User: The target is Immunity protein 22 from Acinetobacter.

Target sequence: MQKNDYVSIWGGVLDSHDSLNSYTFNDYSWDGEFVGSSFSKEFEIDFVDDDFIEKDFHNLTSNFEIILDGFSYSDKIKEEIALKGFRLPFPINSIILIYNYSYELDKTTENFTFLCAVPYK

Starting binder: MSLREKLIAVLEAIIGAHEGRVIPSSDPEVSRLVERFLREGDTRTVRKLALRAILDAETEEDRERYSRVRDVLEQRISPEFYARLRAELEELRQ

The predicted pose of the binder on its target:
Amino acid sequence: MQKNDYVSIWGGVLDSHDSLNSYTFNDYSWDGEFVGSSFSKEFEIDFVDDDFIEKDFHNLTSNFEIILDGFSYSDKIKEEIALKGFRLPFPINSIILIYNYSYELDKTTENFTFLCAVPYK
Amino acid sequence: MSLREKLIAVLEAIIGAHEGRVIPSSDPEVSRLVERFLREGDTRTVRKLALRAILDAETEEDRERYSRVRDVLEQRISPEFYARLRAELEELRQ
């Protein structure tokens, strides 16, 4: 659900940076309608604004603070995750952020898990 | 300095450098971003500034302008890259 000043975060394990790019590639129909990506279909997301995506493929780790380093709003996101008491349930090598969106399902797919939604501002 | 002003200043400086000009800035973040772009030949840090501008935009019109800048910054650096970046800079200044 669109929600200003929130970011939704997913994590998982993929084979490569190219696999992450393919997983998140949003397709559109001939008339410009959003079709989506494997990611958006698996998480039942009706629309993803490509402007609001930030993602990374990194070394496998359970250290969320290191993973979030270098993201555009990392300091506030880390602070809010700590306040929420959220901890990574397993090591990940791939992370997807969608800004101005609050995912409301508690969902895990074969490759990815919804981790949390927090304010980023 | 606002995110809009920083983005404009960075774009002015990297385009200017391509054209043989040195455009100094008193803003330490602008200077750092320009120096990194010129040293490394890659747009990653400037793209992050563009994303911050998109996320902080007050109007849909401004968001679209910043989004087009981010789209150009994802392209390969070439003479066409600089031409497109200059065009988007002119839009931002309006």

Advisor: All the structures and outcomes here come from computational predictions of the interface, not from measurements.

User: What do the binder mutations L51V and R63F do?

Advisor: This mutant comes out behind the starting design in the prediction, and is dropped. Originally, Leu51 in helix 3 rests against the target's Glu54, Ser72 and Tyr99, while Arg63 in helix 4 forms salt bridges with its Asp49 and Asp51. The mutant has no reliable placement on the target. Phenylalanine cannot pair with those acids, a plausible cost, though the two mutations aren't separated.

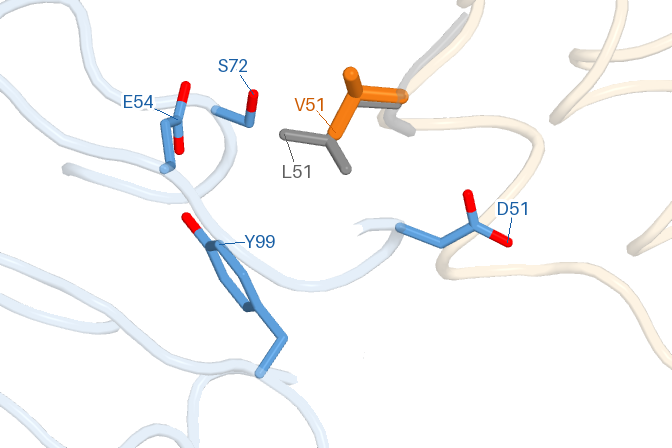
L51V overlaid on the earlier pose near target Asp51, Glu54, Ser72 and Tyr99, with the old side chain gray, the new one orange and the target's residues blue. These views use one predicted model apiece and draw its polar contacts as dashes; the text follows the consensus of the predictions, so the two can differ.

User: What about D42S with T45A?

Advisor: The prediction puts this pair ahead, making it the best design so far. Neither position, 42 in a loop or 45 in helix 3, touches the target consistently before or after, so contacts don't explain the gain.

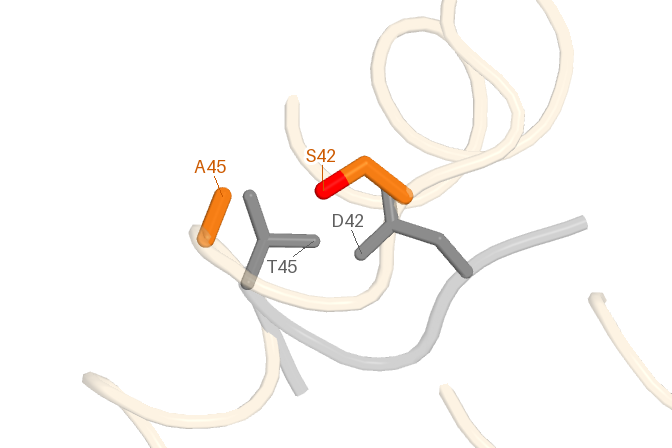
D42S and T45A, with no target residue near enough to show.

User: And adding R44F, L51V and Q75R?

Advisor: That mutant comes out ahead, and all three mutations are kept. In helix 3, Arg44 gives up a salt bridge with target Asp56, and Phe44 lies against the target's His17, Leu20, Asn21, Lys55 and Asp56. Val51 keeps leucine's contact with target Glu54 but not Tyr99, and loop position 75 makes no lasting contact either way.

Elsewhere, binder Arg36 pairs with target Asp56, and binder Arg47 hydrogen-bonds to target Asn21 while nearing the like-charged Lys55. The binder's Lys48 and Arg52 let go of target Gly70 and Tyr73, respectively. The aromatic ring's broad contact may drive the gain, but it isn't tested alone.

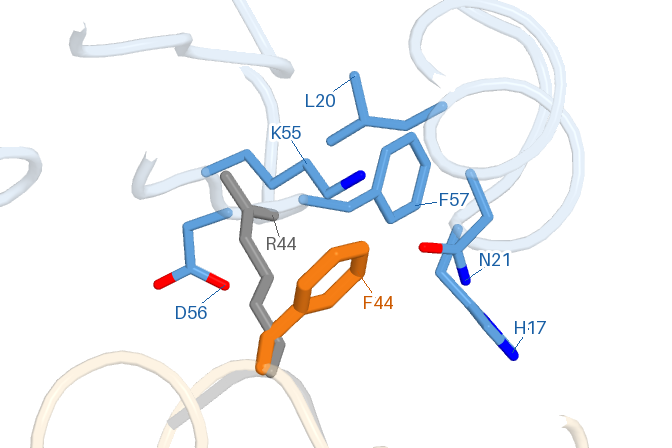
R44F, with the old binder overlaid on the new pose, among target His17, Leu20, Asn21, Lys55, Asp56 and Phe57.

User: How do K48Q and I54G fare?

Advisor: They fall far behind the best design so far. In helix 3, Lys48 lies against the target's Glu54, Asp56 and Phe71, forms a salt bridge with that aspartate and hydrogen-bonds through its backbone to Ser72. Binder Ile54 touches target Asp51. The mutant's position is uncertain, perhaps because glutamine lacks the charge, or because glycine removes packing and tends to loosen helices.

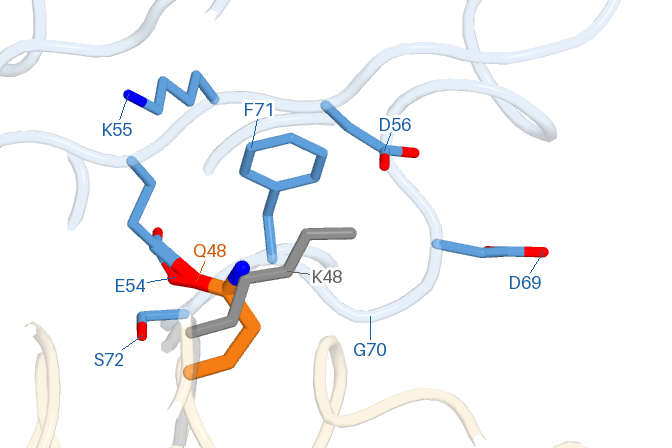
K48Q near target Glu54, Asp56, Phe71 and Ser72.

User: What happens with L55T and S67N?

Advisor: The mutant lands far behind, with no dependable docking predicted. Leu55 in helix 3 normally nestles against the target's aromatic Phe52, Tyr73 and Tyr99, and Ser67 in helix 4 hydrogen-bonds to its Asp51. Smaller, more polar threonine probably covers those rings poorly, though the longer asparagine could also be responsible.

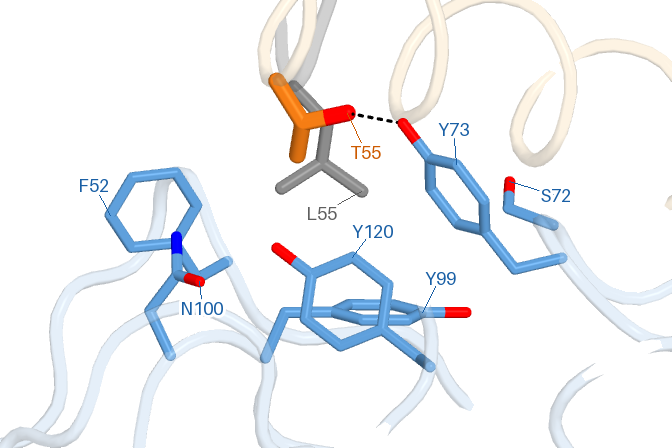
L55T beside target Phe52, Tyr73 and Tyr99.

User: Suppose the mutations are K48E, D56T and E74S?

Advisor: These also come out far behind. Besides reversing the charge at 48, they replace binder Asp56 in helix 3, which hydrogen-bonds to target Tyr73, and binder Glu74 in helix 4, which pairs with target Lys55. No clear arrangement is predicted, and any of the three could contribute.

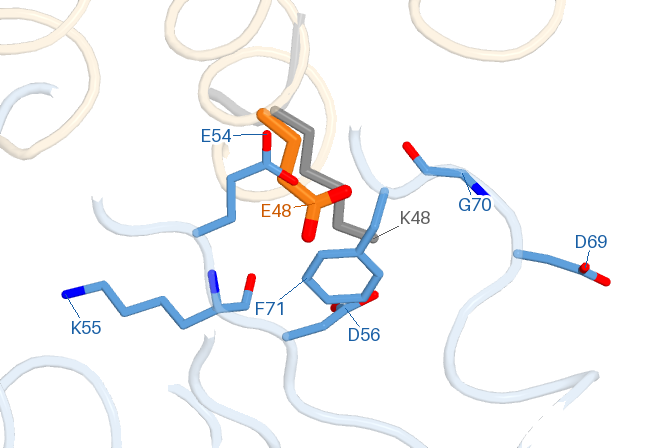
K48E overlaid on the earlier pose near target Glu54, Asp56 and Phe71.

User: And K48E by itself?

Advisor: Alone, it still leaves the design far behind and without a trustworthy placement. Glutamate puts a negative charge where lysine meets the target's acidic Glu54 and Asp56, so attraction probably becomes repulsion. This could account for the previous result, leaving the effects of D56T and E74S unknown.

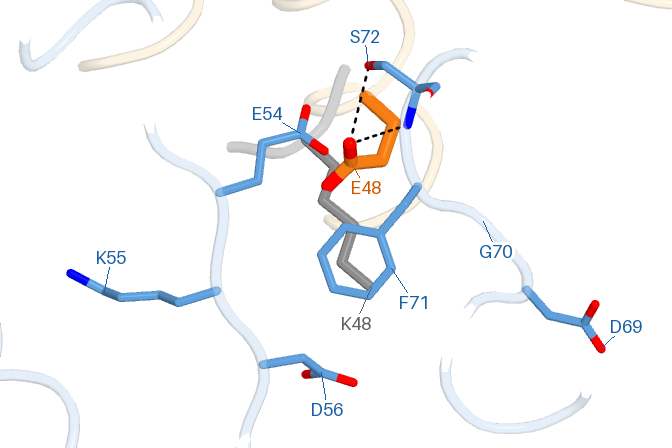
K48E beside target Glu54, Asp56, Phe71 and Ser72.

User: What does T43A do?

Advisor: It moves far ahead in the prediction and becomes the best design so far. Neither side chain at this helix 3 position keeps contact with the target. However, the binder's Glu40 now hydrogen-bonds to target His17 and its Ser42 rests against the same histidine, while its Lys48 loses packing against target Asp56 but retains the salt bridge. The effect seems indirect: alanine favors helices and may help position the neighboring residues.

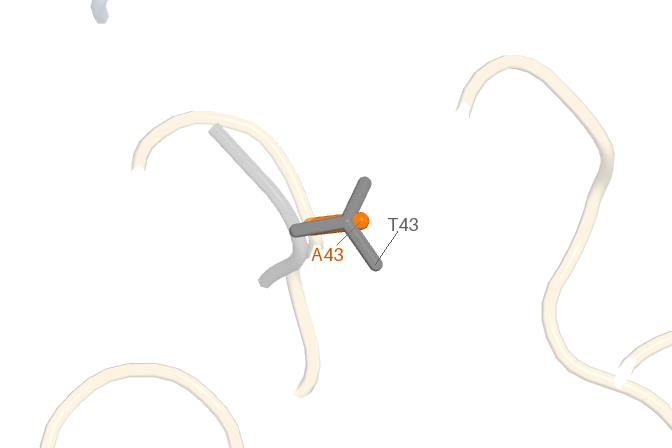
T43A, with no target residue close enough to draw.

User: How about F44Q with L55K?

Advisor: This mutant comes out far behind and has no convincing pose. Binder Phe44 now spans the target's His17, Leu20, Asn21, Lys55, Asp56 and Phe57, and binder Leu55 meets its aromatic cluster. Polar glutamine and charged lysine probably suit these packing sites poorly, though their shares of the loss are unknown.

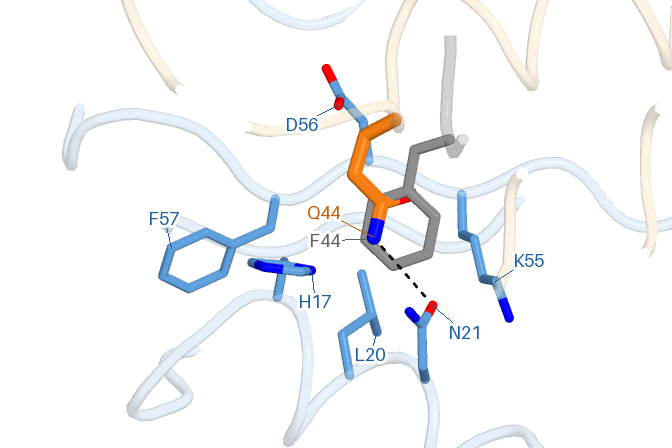
F44Q among target His17, Leu20, Asn21, Lys55, Asp56 and Phe57.

User: What if the mutations are R52A and R70S?

Advisor: The prediction places them far behind. In helix 3, Arg52's packing against target Ser72 gives way to a backbone hydrogen bond from Ala52. In helix 4, Arg70 lies along the target's Asp50 and Asp51, forming a salt bridge with the latter, whereas Ser70 makes no lasting contact. The binder's Glu40 and Glu74 also lose their bonds to target His17 and Lys55, despite small gains such as binder Val51 reaching target Tyr99. Losing a long, positive side chain beside the acidic loop is a likely cause, though not an isolated one.

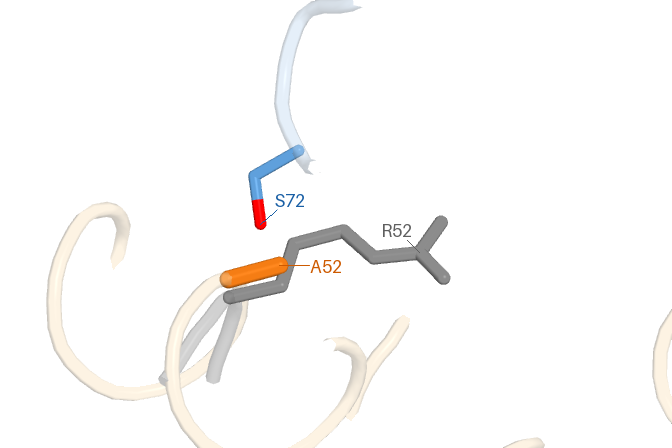
R52A next to target Ser72.

User: And L55F with D56N?

Advisor: Far behind again, and the model cannot place the binder with confidence. Phenylalanine keeps position 55 hydrophobic but may be too bulky against the target's Phe52, Tyr73 and Tyr99. Asparagine removes binder Asp56's charge and could weaken its hydrogen bond to target Tyr73. Either might be the cause.

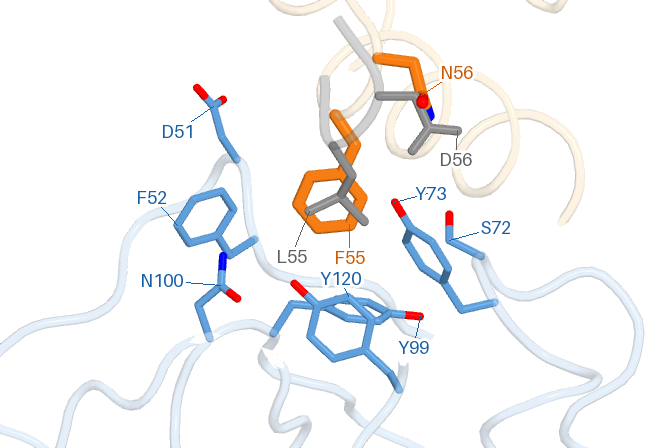
L55F and D56N near target Phe52, Tyr73 and Tyr99.

User: What do I14V, E74N and R84G give?

Advisor: Together they come out ahead, giving a new best design so far. Positions 14 in helix 1 and 84 in helix 5 have no sustained target contact before or after. Binder Glu74 loses its salt bridge with target Lys55, and Asn74 only grazes target Asp50. Binder Arg47 moves away from the like-charged target Lys55, but binder Glu40 approaches the like-charged target Asp56. The contacts don't clearly explain the gain, though that salt bridge appears dispensable.

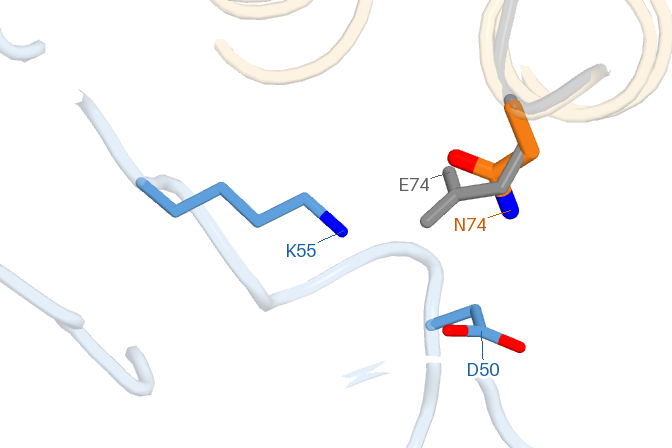
E74N near target Asp50 and Lys55.

User: How do V51K, R63A and S67N compare?

Advisor: They trail far behind, with the binder's location unresolved. The binder's Arg63 and Ser67 both engage target Asp51, through a salt bridge and a hydrogen bond, so replacing both may undo that anchoring. Lysine might complement target Glu54, but it is much longer than the valine resting there. Their effects can't be separated.

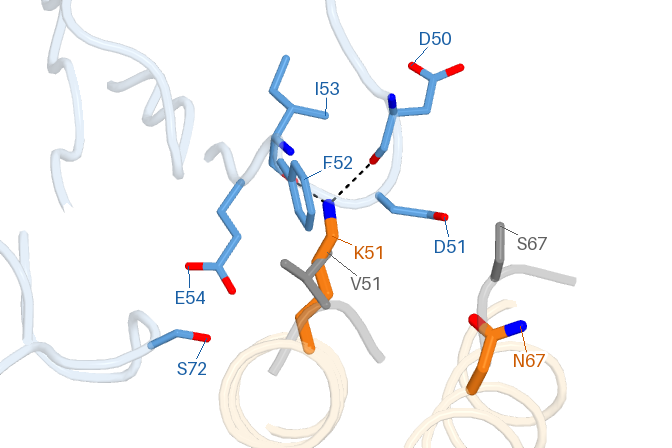
V51K and S67N near target Asp50, Asp51 and Glu54.

User: What about V51M and D56F?

Advisor: In the prediction this pair finishes far behind, without a reliable binding arrangement. Methionine lengthens the side chain facing target Glu54, and phenylalanine cannot reproduce binder Asp56's hydrogen bond to target Tyr73. Crowding or the missing bond could be responsible.

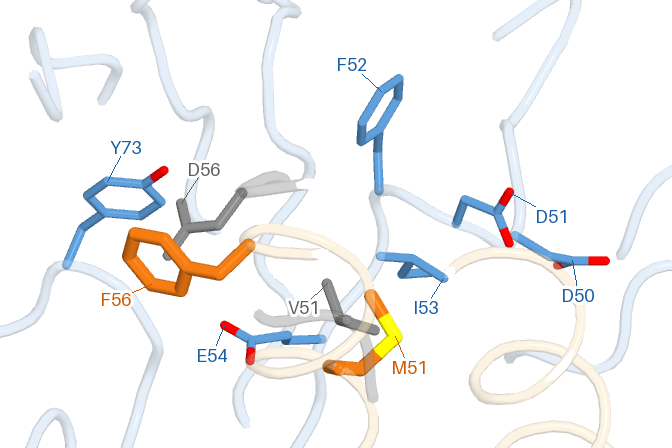
V51M and D56F near target Glu54 and Tyr73.

User: And I54V with D56H?

Advisor: This mutant comes out far behind. Binder Val54 still touches target Asp51, but His56 merely rests against target Tyr73 where aspartate formed a hydrogen bond. Binder Arg47 also loses its bond to the backbone of target Asp50 and moves against the positive Lys55, although binder Glu40 moves clear of target Asp56. Every mutant replacing binder Asp56 falls behind, suggesting its hydrogen bond matters, but each carries other mutations too.

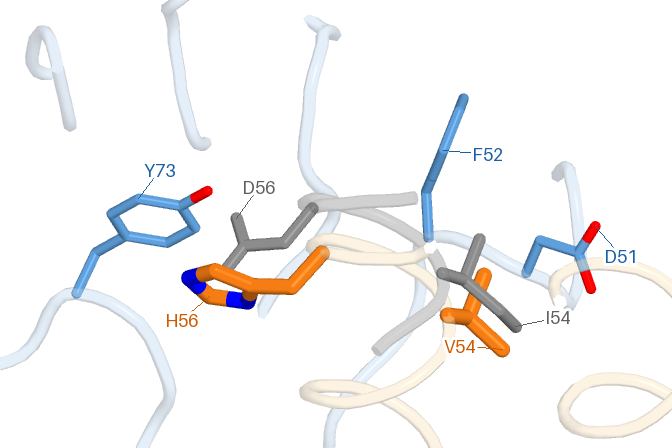
I54V and D56H beside target Asp51, Phe52 and Tyr73.

User: What does K48D do?

Advisor: It drops the design far behind. Binder Asp48 hydrogen-bonds to the backbone of target Lys55, but loses lysine's salt bridge with target Asp56 and contact with Phe71, and sits against the like-charged Glu54. Binder Glu40 also leaves target His17. As with glutamate, the likely problem is a negative charge facing an acidic surface.

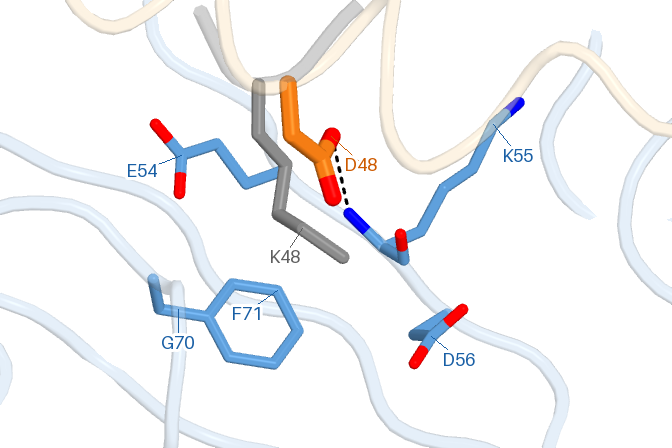
K48D near target Glu54, Lys55, Asp56 and Phe71.

User: Which design is best overall?

Advisor: The one carrying I14V, D42S, T43A, R44F, T45A, L51V, E74N, Q75R and R84G. It comes out far ahead of the start, with a confidently predicted interface.

Final sequence: MSLREKLIAVLEAVIGAHEGRVIPSSDPEVSRLVERFLREGSAFAVRKLAVRAILDAETEEDRERYSRVRDVLNRRISPEFYAGLRAELEELRQ

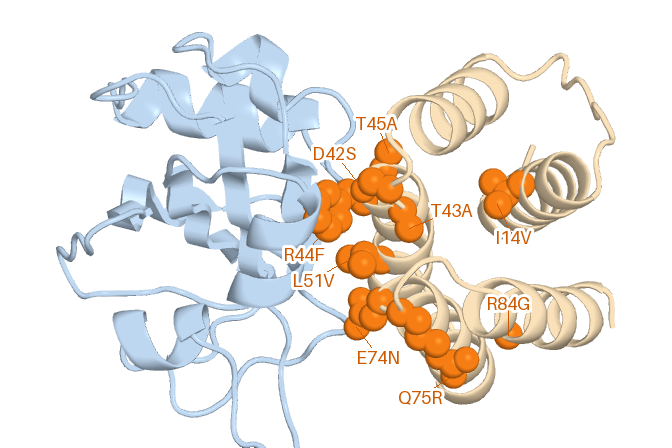
The final complex, with the target pale blue, the binder pale orange and the side chains that differ from the start as orange spheres.

User: What does this target want from a binder?

Advisor: The predictions favor positive side chains facing its acids: most clearly binder Lys48 by target Glu54 and Asp56, supported by Arg36 at that aspartate, and Arg63 and Arg70 at target Asp51. They also favor an aromatic ring at binder position 44, against target His17, Leu20 and Phe57, and leucine at 55, against target Phe52, Tyr73 and Tyr99.

Around these, the favored binder has compact hydrophobic residues at 51 and 54, and hydrogen bonds from Glu40, Ser67 and Asp56 to target His17, Asp51 and Tyr73, respectively. Alanine at binder position 43 helps without touching the target.

The firmest thing to avoid is an acid at binder position 48. With less certainty, because the mutations come in groups, the predictions also discourage polar residues at 44 or 55, a bulkier one at 55, long ones at 51, and giving up the binder's Asp56 or its contacts with target Asp51.